The target is a non-specific protein-tyrosine kinase from Paenibacillus, possibly a single domain of it.

Target sequence: MPTTLKWPLITKQNPKSLIAESYKGLRTNIDFSRLDARVKSIMVTSAALGEGKSTTVANLAIAYAETGRSVLIVDGDLRNPAMHKIFNVSNDKGLSNVLFNTAELEKNIQQSRTMNLSVLTSGPVPPNPSEILGSRQMEALMDEVKSQYDLVILDTPPILPFTDAQVATPLCDGVVLVIKAGGESRKDIAKAMSSLEFVGAQLLGAVLNQANRKTLASAYHEQ

Starting minibinder: MEYTYEELLIAAAEILAPGEFIPLYPPYTKESLEKMGNVTFDIIDENGDIVKTVTFEEIIKASE

Co-folded model of the target and the binder:
């Protein structure tokens, strides 16, 4: 088990850490942006794999839930789902199941240990993730949960290797982009920005980090 | 402001040290800049400590 590579979460152990304050700052600026005074849905994506996307989703959601808003995380990263690991909840059923039987929505939304924060996990990995995210059923699901929660945060696969995030862009009011610094980051940033611009995505902000190779993989098995 | 948000992202990626992260706020418009005044960003380390507070221009200049 990696001991030095944990990406910190906003938890009961550190609810007022400076990491938590940083995500509260991002939340506040999204809330008061003149471009998006009524953000009810945020898509989160990254440029590539292993860039801190899922930890960013979790911490941003916790920061919003702390304001007393009802927050739902939808794990739309059907290729490498992580929300069930981060929040220590079941993934036996989730988004993939609800899309085929919408009557199961309410019973598959799980409460996290954070007040006001609920999770709809991915469920079993489907054969065609991008087609599912672009389906009318996914659109209807997102419309339904946006009516029930003050904020919906949709986690999606990285935008460079997969089309999923581009396909999911219309489901949300805007996008938060997560990028790992170093290496090929200049090229990855340019390509990610180009991909978002191509689909007309509204960028709400970005989180850049320089985690080492193990930090992101190990953070999700701990509460 | 003579730099794009993409240029800001690239510059920020170049100045981060291992274990650091920086949340970057929404892209500027004239209206949002006037509302925000001088925009600053905090660089945070793995312990959750602010190691530096920088402006948009300072990020760009440091990356050159």
């Amino acid at each position: 088990m990696p001991t030095t590579l944990k990406w910190p979460l906003i938890t009961k152990q550190n609810p007022k850490s400076l990491i938590a304050e940083s995500y509260k700052g991002l939340r506040t600026n999204i809330d008061f942006s003149r471009l998006d005074a009524r953000v009810k849905s945020i898509m989160v994506t990254s440029a590539a794999l292993g860039e801190g996307k899922s930890t960013t989703v979790a911490n941003l959601a916790i920061a919003y839930a702390e304001t007393g808003r009802s927050v739902l995380i939808v794990d739309g990263d059907l290729r490498n789902p992580a929300m069930h690991k981060i929040f220590n909840v079941s993934n036996d059923k989730g988004l993939s199941n609800v899309l085929f039987n919408t009557a199961e929505l309410e019973k598959n939304i799980q409460q996290s240990r954070t007040m006001n924060l609920s999770v709809l996990t991915s469920g079993p990995v489907p054969p065609n993730p991008s087609e599912i995210l672009g389906s009318r059923q996914m659109e209807a699901l997102m419309d339904e949960v946006k009516s029930q929660y003050d904020l919906v945060i949709l986690d999606t696969p990285p935008i460079l290797p997969f089309t999923d995030a581009q396909v999911a862009t219309p489901l949300c009011d805007g996008v938060v982009l997560v990028i790992k610094a170093g290496g090929e980051s200049r090229k990855d940033i340019a390509k990610a920005m180009s991909s978002l611009e191509f689909v007309g995505a509204q960028l709400l902000g970005a989180v850049l980090n320089q985690a080492n190779r193990k930090t992101l993989a190990s953070a999700y098995h701990e509460q | 402001m003579e730099y794009t948000y993409e240029e800001l992202l690239i510059a920020a990626a170049e100045i981060l040290a291992p274990g650091e992260f920086i949340p970057l706020y929404p892209p500027y418009t004239k209206e949002s800049l006037e509302k925000m005044g001088n925009v600053t960003f905090d660089i945070i380390d793995e312990n959750g400590d602010i190691v530096k507070t920088v402006t948009f221009e300072e990020i760009i200049k440091a990356s050159e």

All structures and binding effects here are computed rather than measured, so read each as a prediction.

What does Tyr25Ile do in a binder loop? It ranks about the same, and the starting design remains the running best. Tyrosine rests against target Asn29, while isoleucine also reaches target Leu26, Ile30 and Leu204 through Ala206. Contacts shift elsewhere too, and the wider reach brings no net advantage.

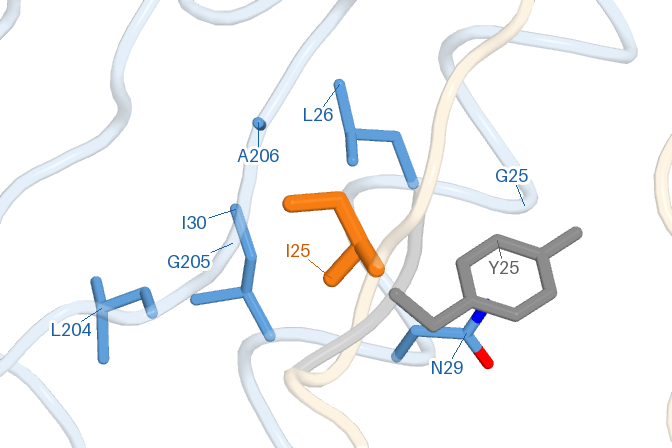
Tyr25Ile near target Leu26, Asn29 and Leu204, with the old side chain gray, the new one orange and target residues blue. These views use one predicted model apiece and draw its polar contacts as dashes; the description keeps to bonds found in a majority of the models.

How does Phe21Trp fare in the binder's first strand? It is predicted to bind better and becomes the running best. The larger ring keeps target Ser22 and Asn209 and exchanges Trp7 for Tyr23 and Val207, perhaps fitting that surface more closely.

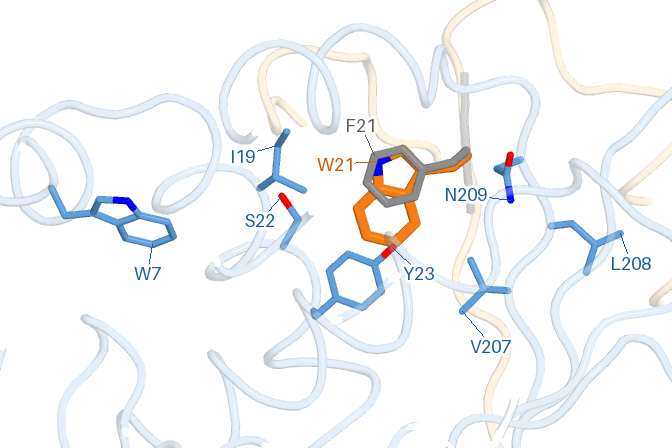
Phe21Trp with target Trp7, Ser22, Tyr23, Val207 and Asn209.

What follows from Leu9Pro/Pro23Ser/Ile44Arg? This variant ranks far worse and cannot be placed reliably on the target. Binder Leu9 had packed against target Ile189, Met193 and Ala206, binder Ile44 had met target Ser22, and binder Pro23 had only grazed the surface. Proline may disrupt the first helix, but no mutation is tested alone.

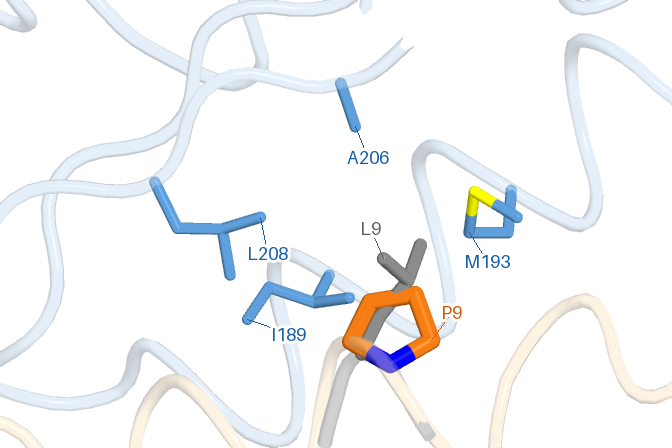
Leu9Pro with target Ile189, Met193 and Ala206.

Where does Glu6Pro/Glu20Ile/Tyr25His rank? Far worse, with no dependable binding pose. In the running best, binder Glu6 touches target Ala190 and Met193, binder Glu20 pairs its backbone with target Gln210, and binder Tyr25 meets target Asn29. A helical proline is again suspect, though either accompanying mutation could contribute.

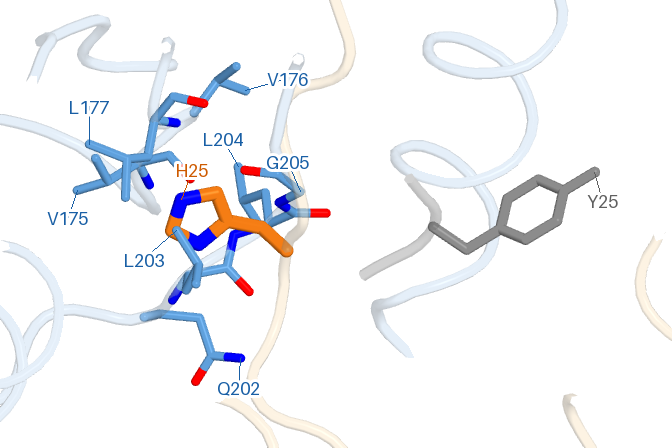
Tyr25His, overlaid on the earlier design's pose, with target Leu203, Leu204 and Gly205.

What is the effect of Tyr5Phe/Trp21Met/Tyr28Pro? The combination is expected to help, and all three mutations carry forward. Lacking a hydroxyl, binder Phe5 gives up a hydrogen bond to the target's Ala206 backbone and lies against Leu203, Gly205 and Ala206. Binder Met21 retains target Tyr23 and Asn209, while binder Pro28 makes no lasting contact where tyrosine had brushed target Asn29. The gain cannot be assigned to any one change.

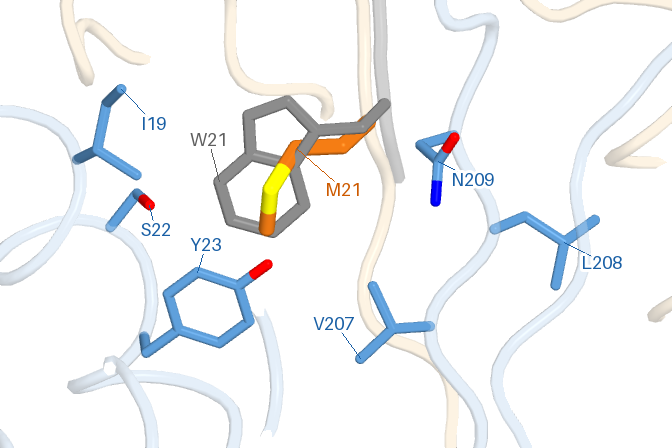
Trp21Met with target Ser22, Tyr23, Val207 and Asn209.

What happens with Glu20Leu? By the model, the variant is far less likely to bind, and its placement is uncertain. This strand position had hydrogen-bonded to target Gln210 through its backbone, which leucine could also do, so the contacts do not explain the loss.

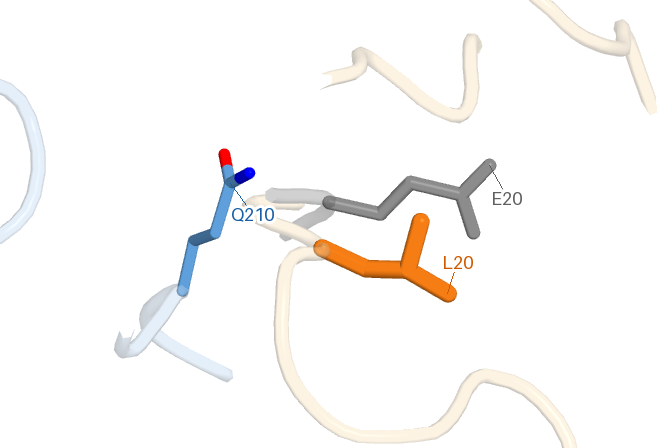
Glu20Leu beside target Gln210.

How does Tyr25Ser compare? It ranks about level and is not kept. Here both tyrosine and serine touch and hydrogen-bond to target Asn29, suggesting that a small polar group can stand in for the ring.

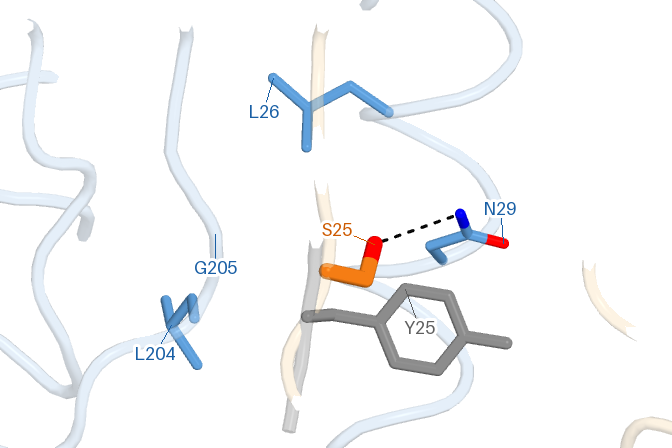
Tyr25Ser with target Leu26, Asn29 and Leu204.

What comes of Ile10Lys/Pro26Val/Glu46Lys? It is predicted to bind far worse. Binder Lys10 preserves isoleucine's packing against target Arg186 and Ile189 and adds Ala190, but brings a positive charge close to that arginine. Binder Val26 keeps target Leu204, adding a backbone hydrogen bond to it and contact with Leu203, while binder position 46 has no steady partner either way. Charge repulsion is a plausible cause, although it is not isolated.

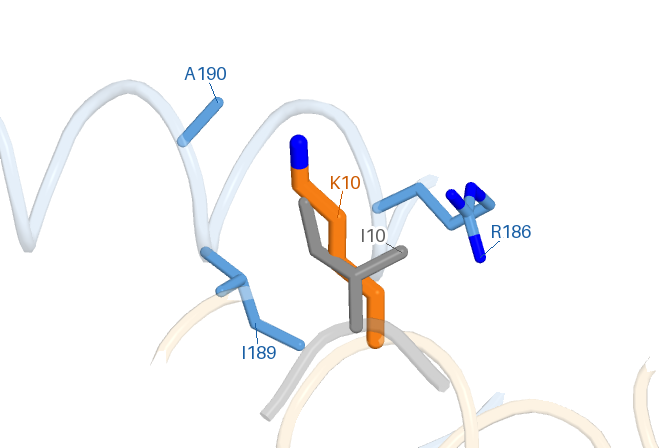
Ile10Lys with target Arg186, Ile189 and Ala190.

Does Pro18Lys change the prediction? It ranks far worse, leaving no trustworthy pose. Proline had rested on target Gln210 from the loop before the binder's first strand, where its rigid ring may set up the strand pairing.

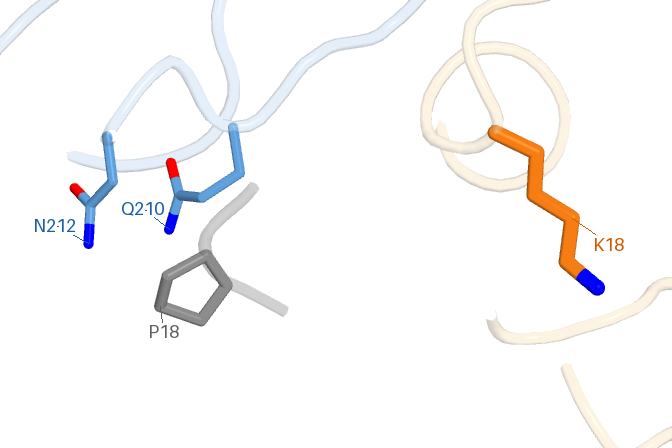
Pro18Lys, overlaid on the earlier design's pose, with target Gln210 and Asn212.

What about Pro28Ser? Predicted binding hardly changes, and proline stays. Serine lightly brushes target Asn29 and Phe32 where proline had no consistent contact, so this loop position seems peripheral.

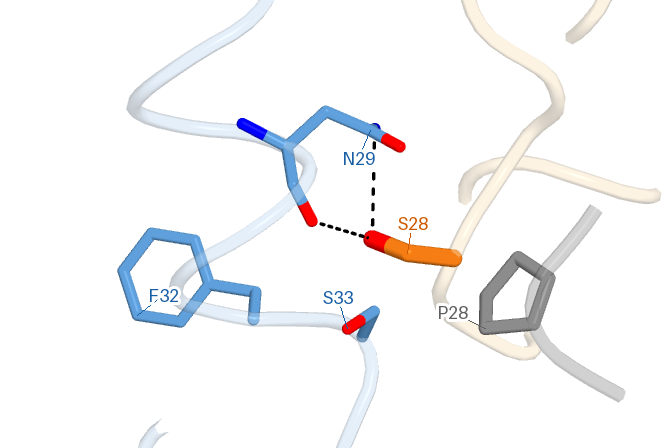
Pro28Ser with target Asn29, Phe32 and Ser33.

How does the binder respond to Leu16Ser? The mutation is expected to hurt greatly, and the model finds no convincing arrangement. From its loop, leucine had nestled among target Ala181, Leu208, Asn209 and Gln210. Small, polar serine probably cannot replace that hydrophobic packing.

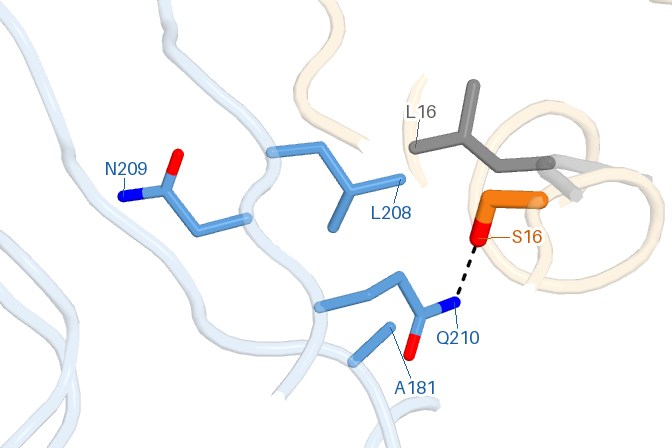
Leu16Ser with target Ala181, Leu208, Asn209 and Gln210.

What does Pro18Glu do? It ranks far worse, and proline's contact with target Gln210 gives way to an uncertain pose. Since both charges fare badly at this position, losing proline's shape is a likelier explanation than the sign of the charge.

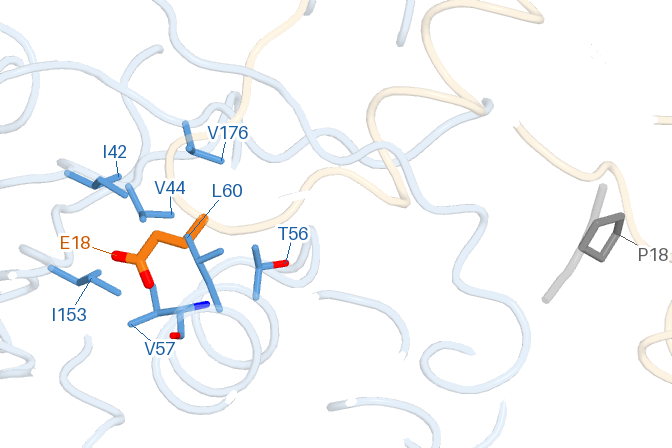
Pro18Glu, overlaid on the earlier design's pose, with target Ile42, Val44 and Leu60.

Where does Ala12Met leave the design? It is far less likely to bind, by the model, with no reliable pose. Alanine in the binder's first helix only skims target Leu208, and a long side chain may crowd either the interface or the binder's own fold.

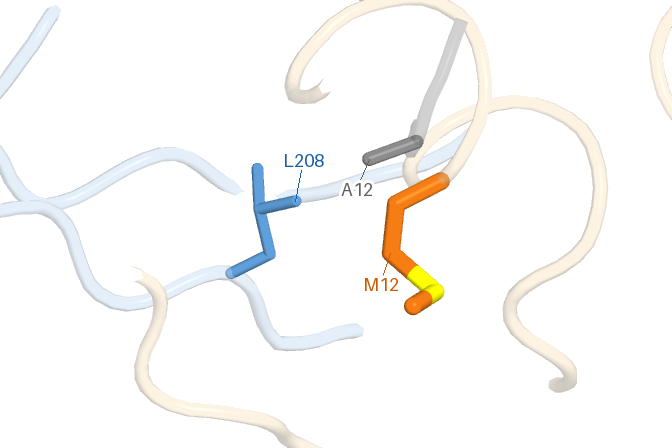
Ala12Met beside target Leu208.

What is predicted for Phe56Ala, in the binder's third helix? It ranks far better and becomes the running best. Neither residue has steady contact with the target, but binder Pro23 now meets target Ser22 and Tyr23, and binder Leu24 meets target Leu208. Removing the bulky ring may act indirectly, letting the first strand settle more closely.

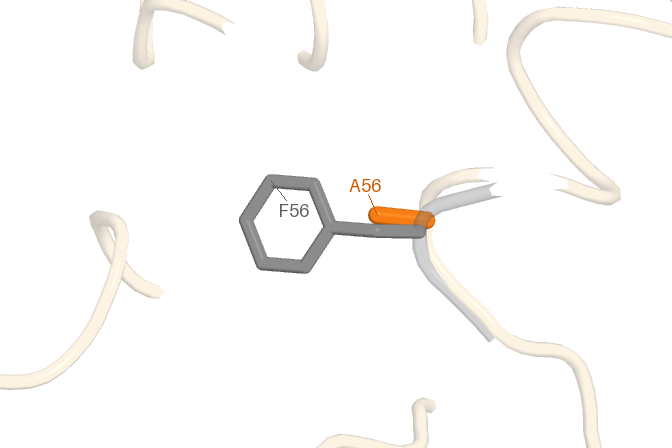
Phe56Ala, with the old binder overlaid on the new pose and no target residue near enough to draw.

How does Ile22Trp fare? It is predicted to bind far worse, and no clear pose emerges. Isoleucine had paired its backbone with target Leu208, and tryptophan's bulk may prevent the binder strand from aligning there.

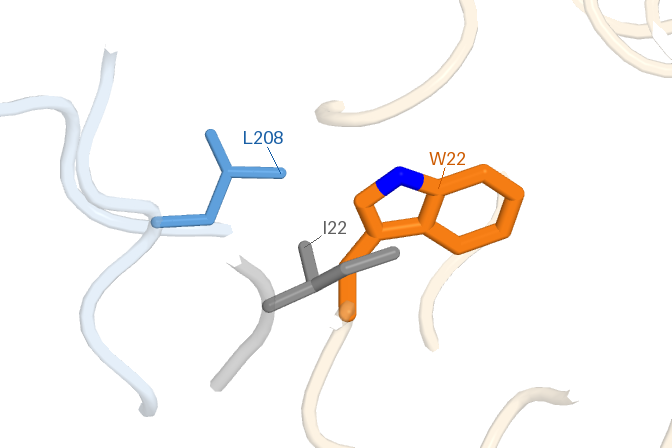
Ile22Trp beside target Leu208.

What results from Ile10Gln? It ranks about the same, so isoleucine is retained. Glutamine keeps the packing against target Arg186 and Ile189 and hydrogen-bonds to the arginine's backbone, though some packing elsewhere is lost. Tolerance of this neutral residue fits the idea that lysine's charge was unfavorable, without proving it.

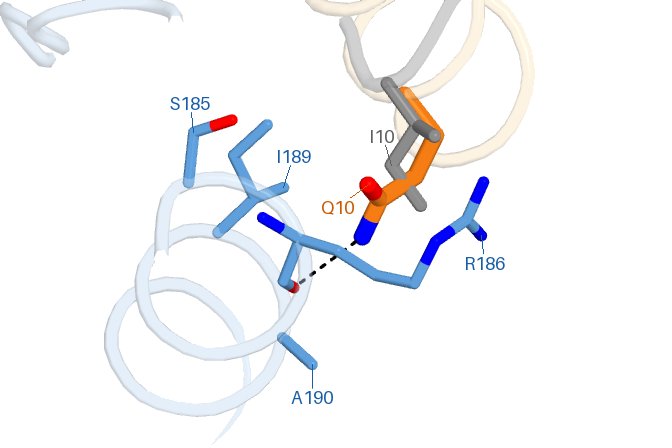
Ile10Gln with target Ser185, Arg186, Ile189 and Ala190.

The best design overall carries Tyr5Phe/Phe21Met/Tyr28Pro/Phe56Ala relative to the start, ranks far better than it, and has a confidently predicted interface.

Final sequence: MEYTFEELLIAAAEILAPGEMIPLYPPPTKESLEKMGNVTFDIIDENGDIVKTVTAEEIIKASE

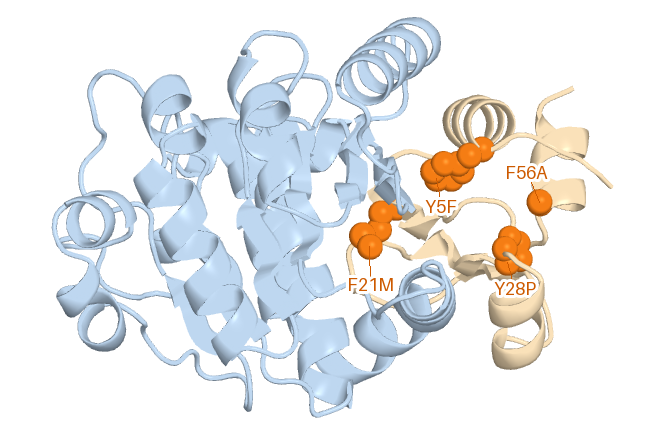
The final complex, with the target pale blue, the binder pale orange and side chains that differ from the start as orange spheres.

For this target, the predictions favor a binder strand whose Gly19, Glu20, Ile22 and Leu24 form backbone hydrogen bonds along target Gln210, Leu208 and Ala206. Leading into it, the binder does best with hydrophobic Leu16 and rigid Pro18. Within it, glutamate is preferred to leucine at position 20, and nonpolar Met21 and Pro23 cover target Tyr23.

The favored first helix sets nonpolar Phe5 and Leu9 against the patch formed by target Leu203, Ala206 and Ile189. It also offers target Arg186 an uncharged neighbor at binder position 10 and a salt bridge from binder Glu14. Binder positions 25 and 28 tolerate some variety, and away from the interface, alanine is strongly preferred to phenylalanine at position 56.

The predictions argue against added bulk at binder positions 12 and 22, a small polar residue at 16, and a charged replacement for Pro18. Prolines in the first helix and positive charge beside target Arg186 also look risky, though that evidence comes only from combined mutations.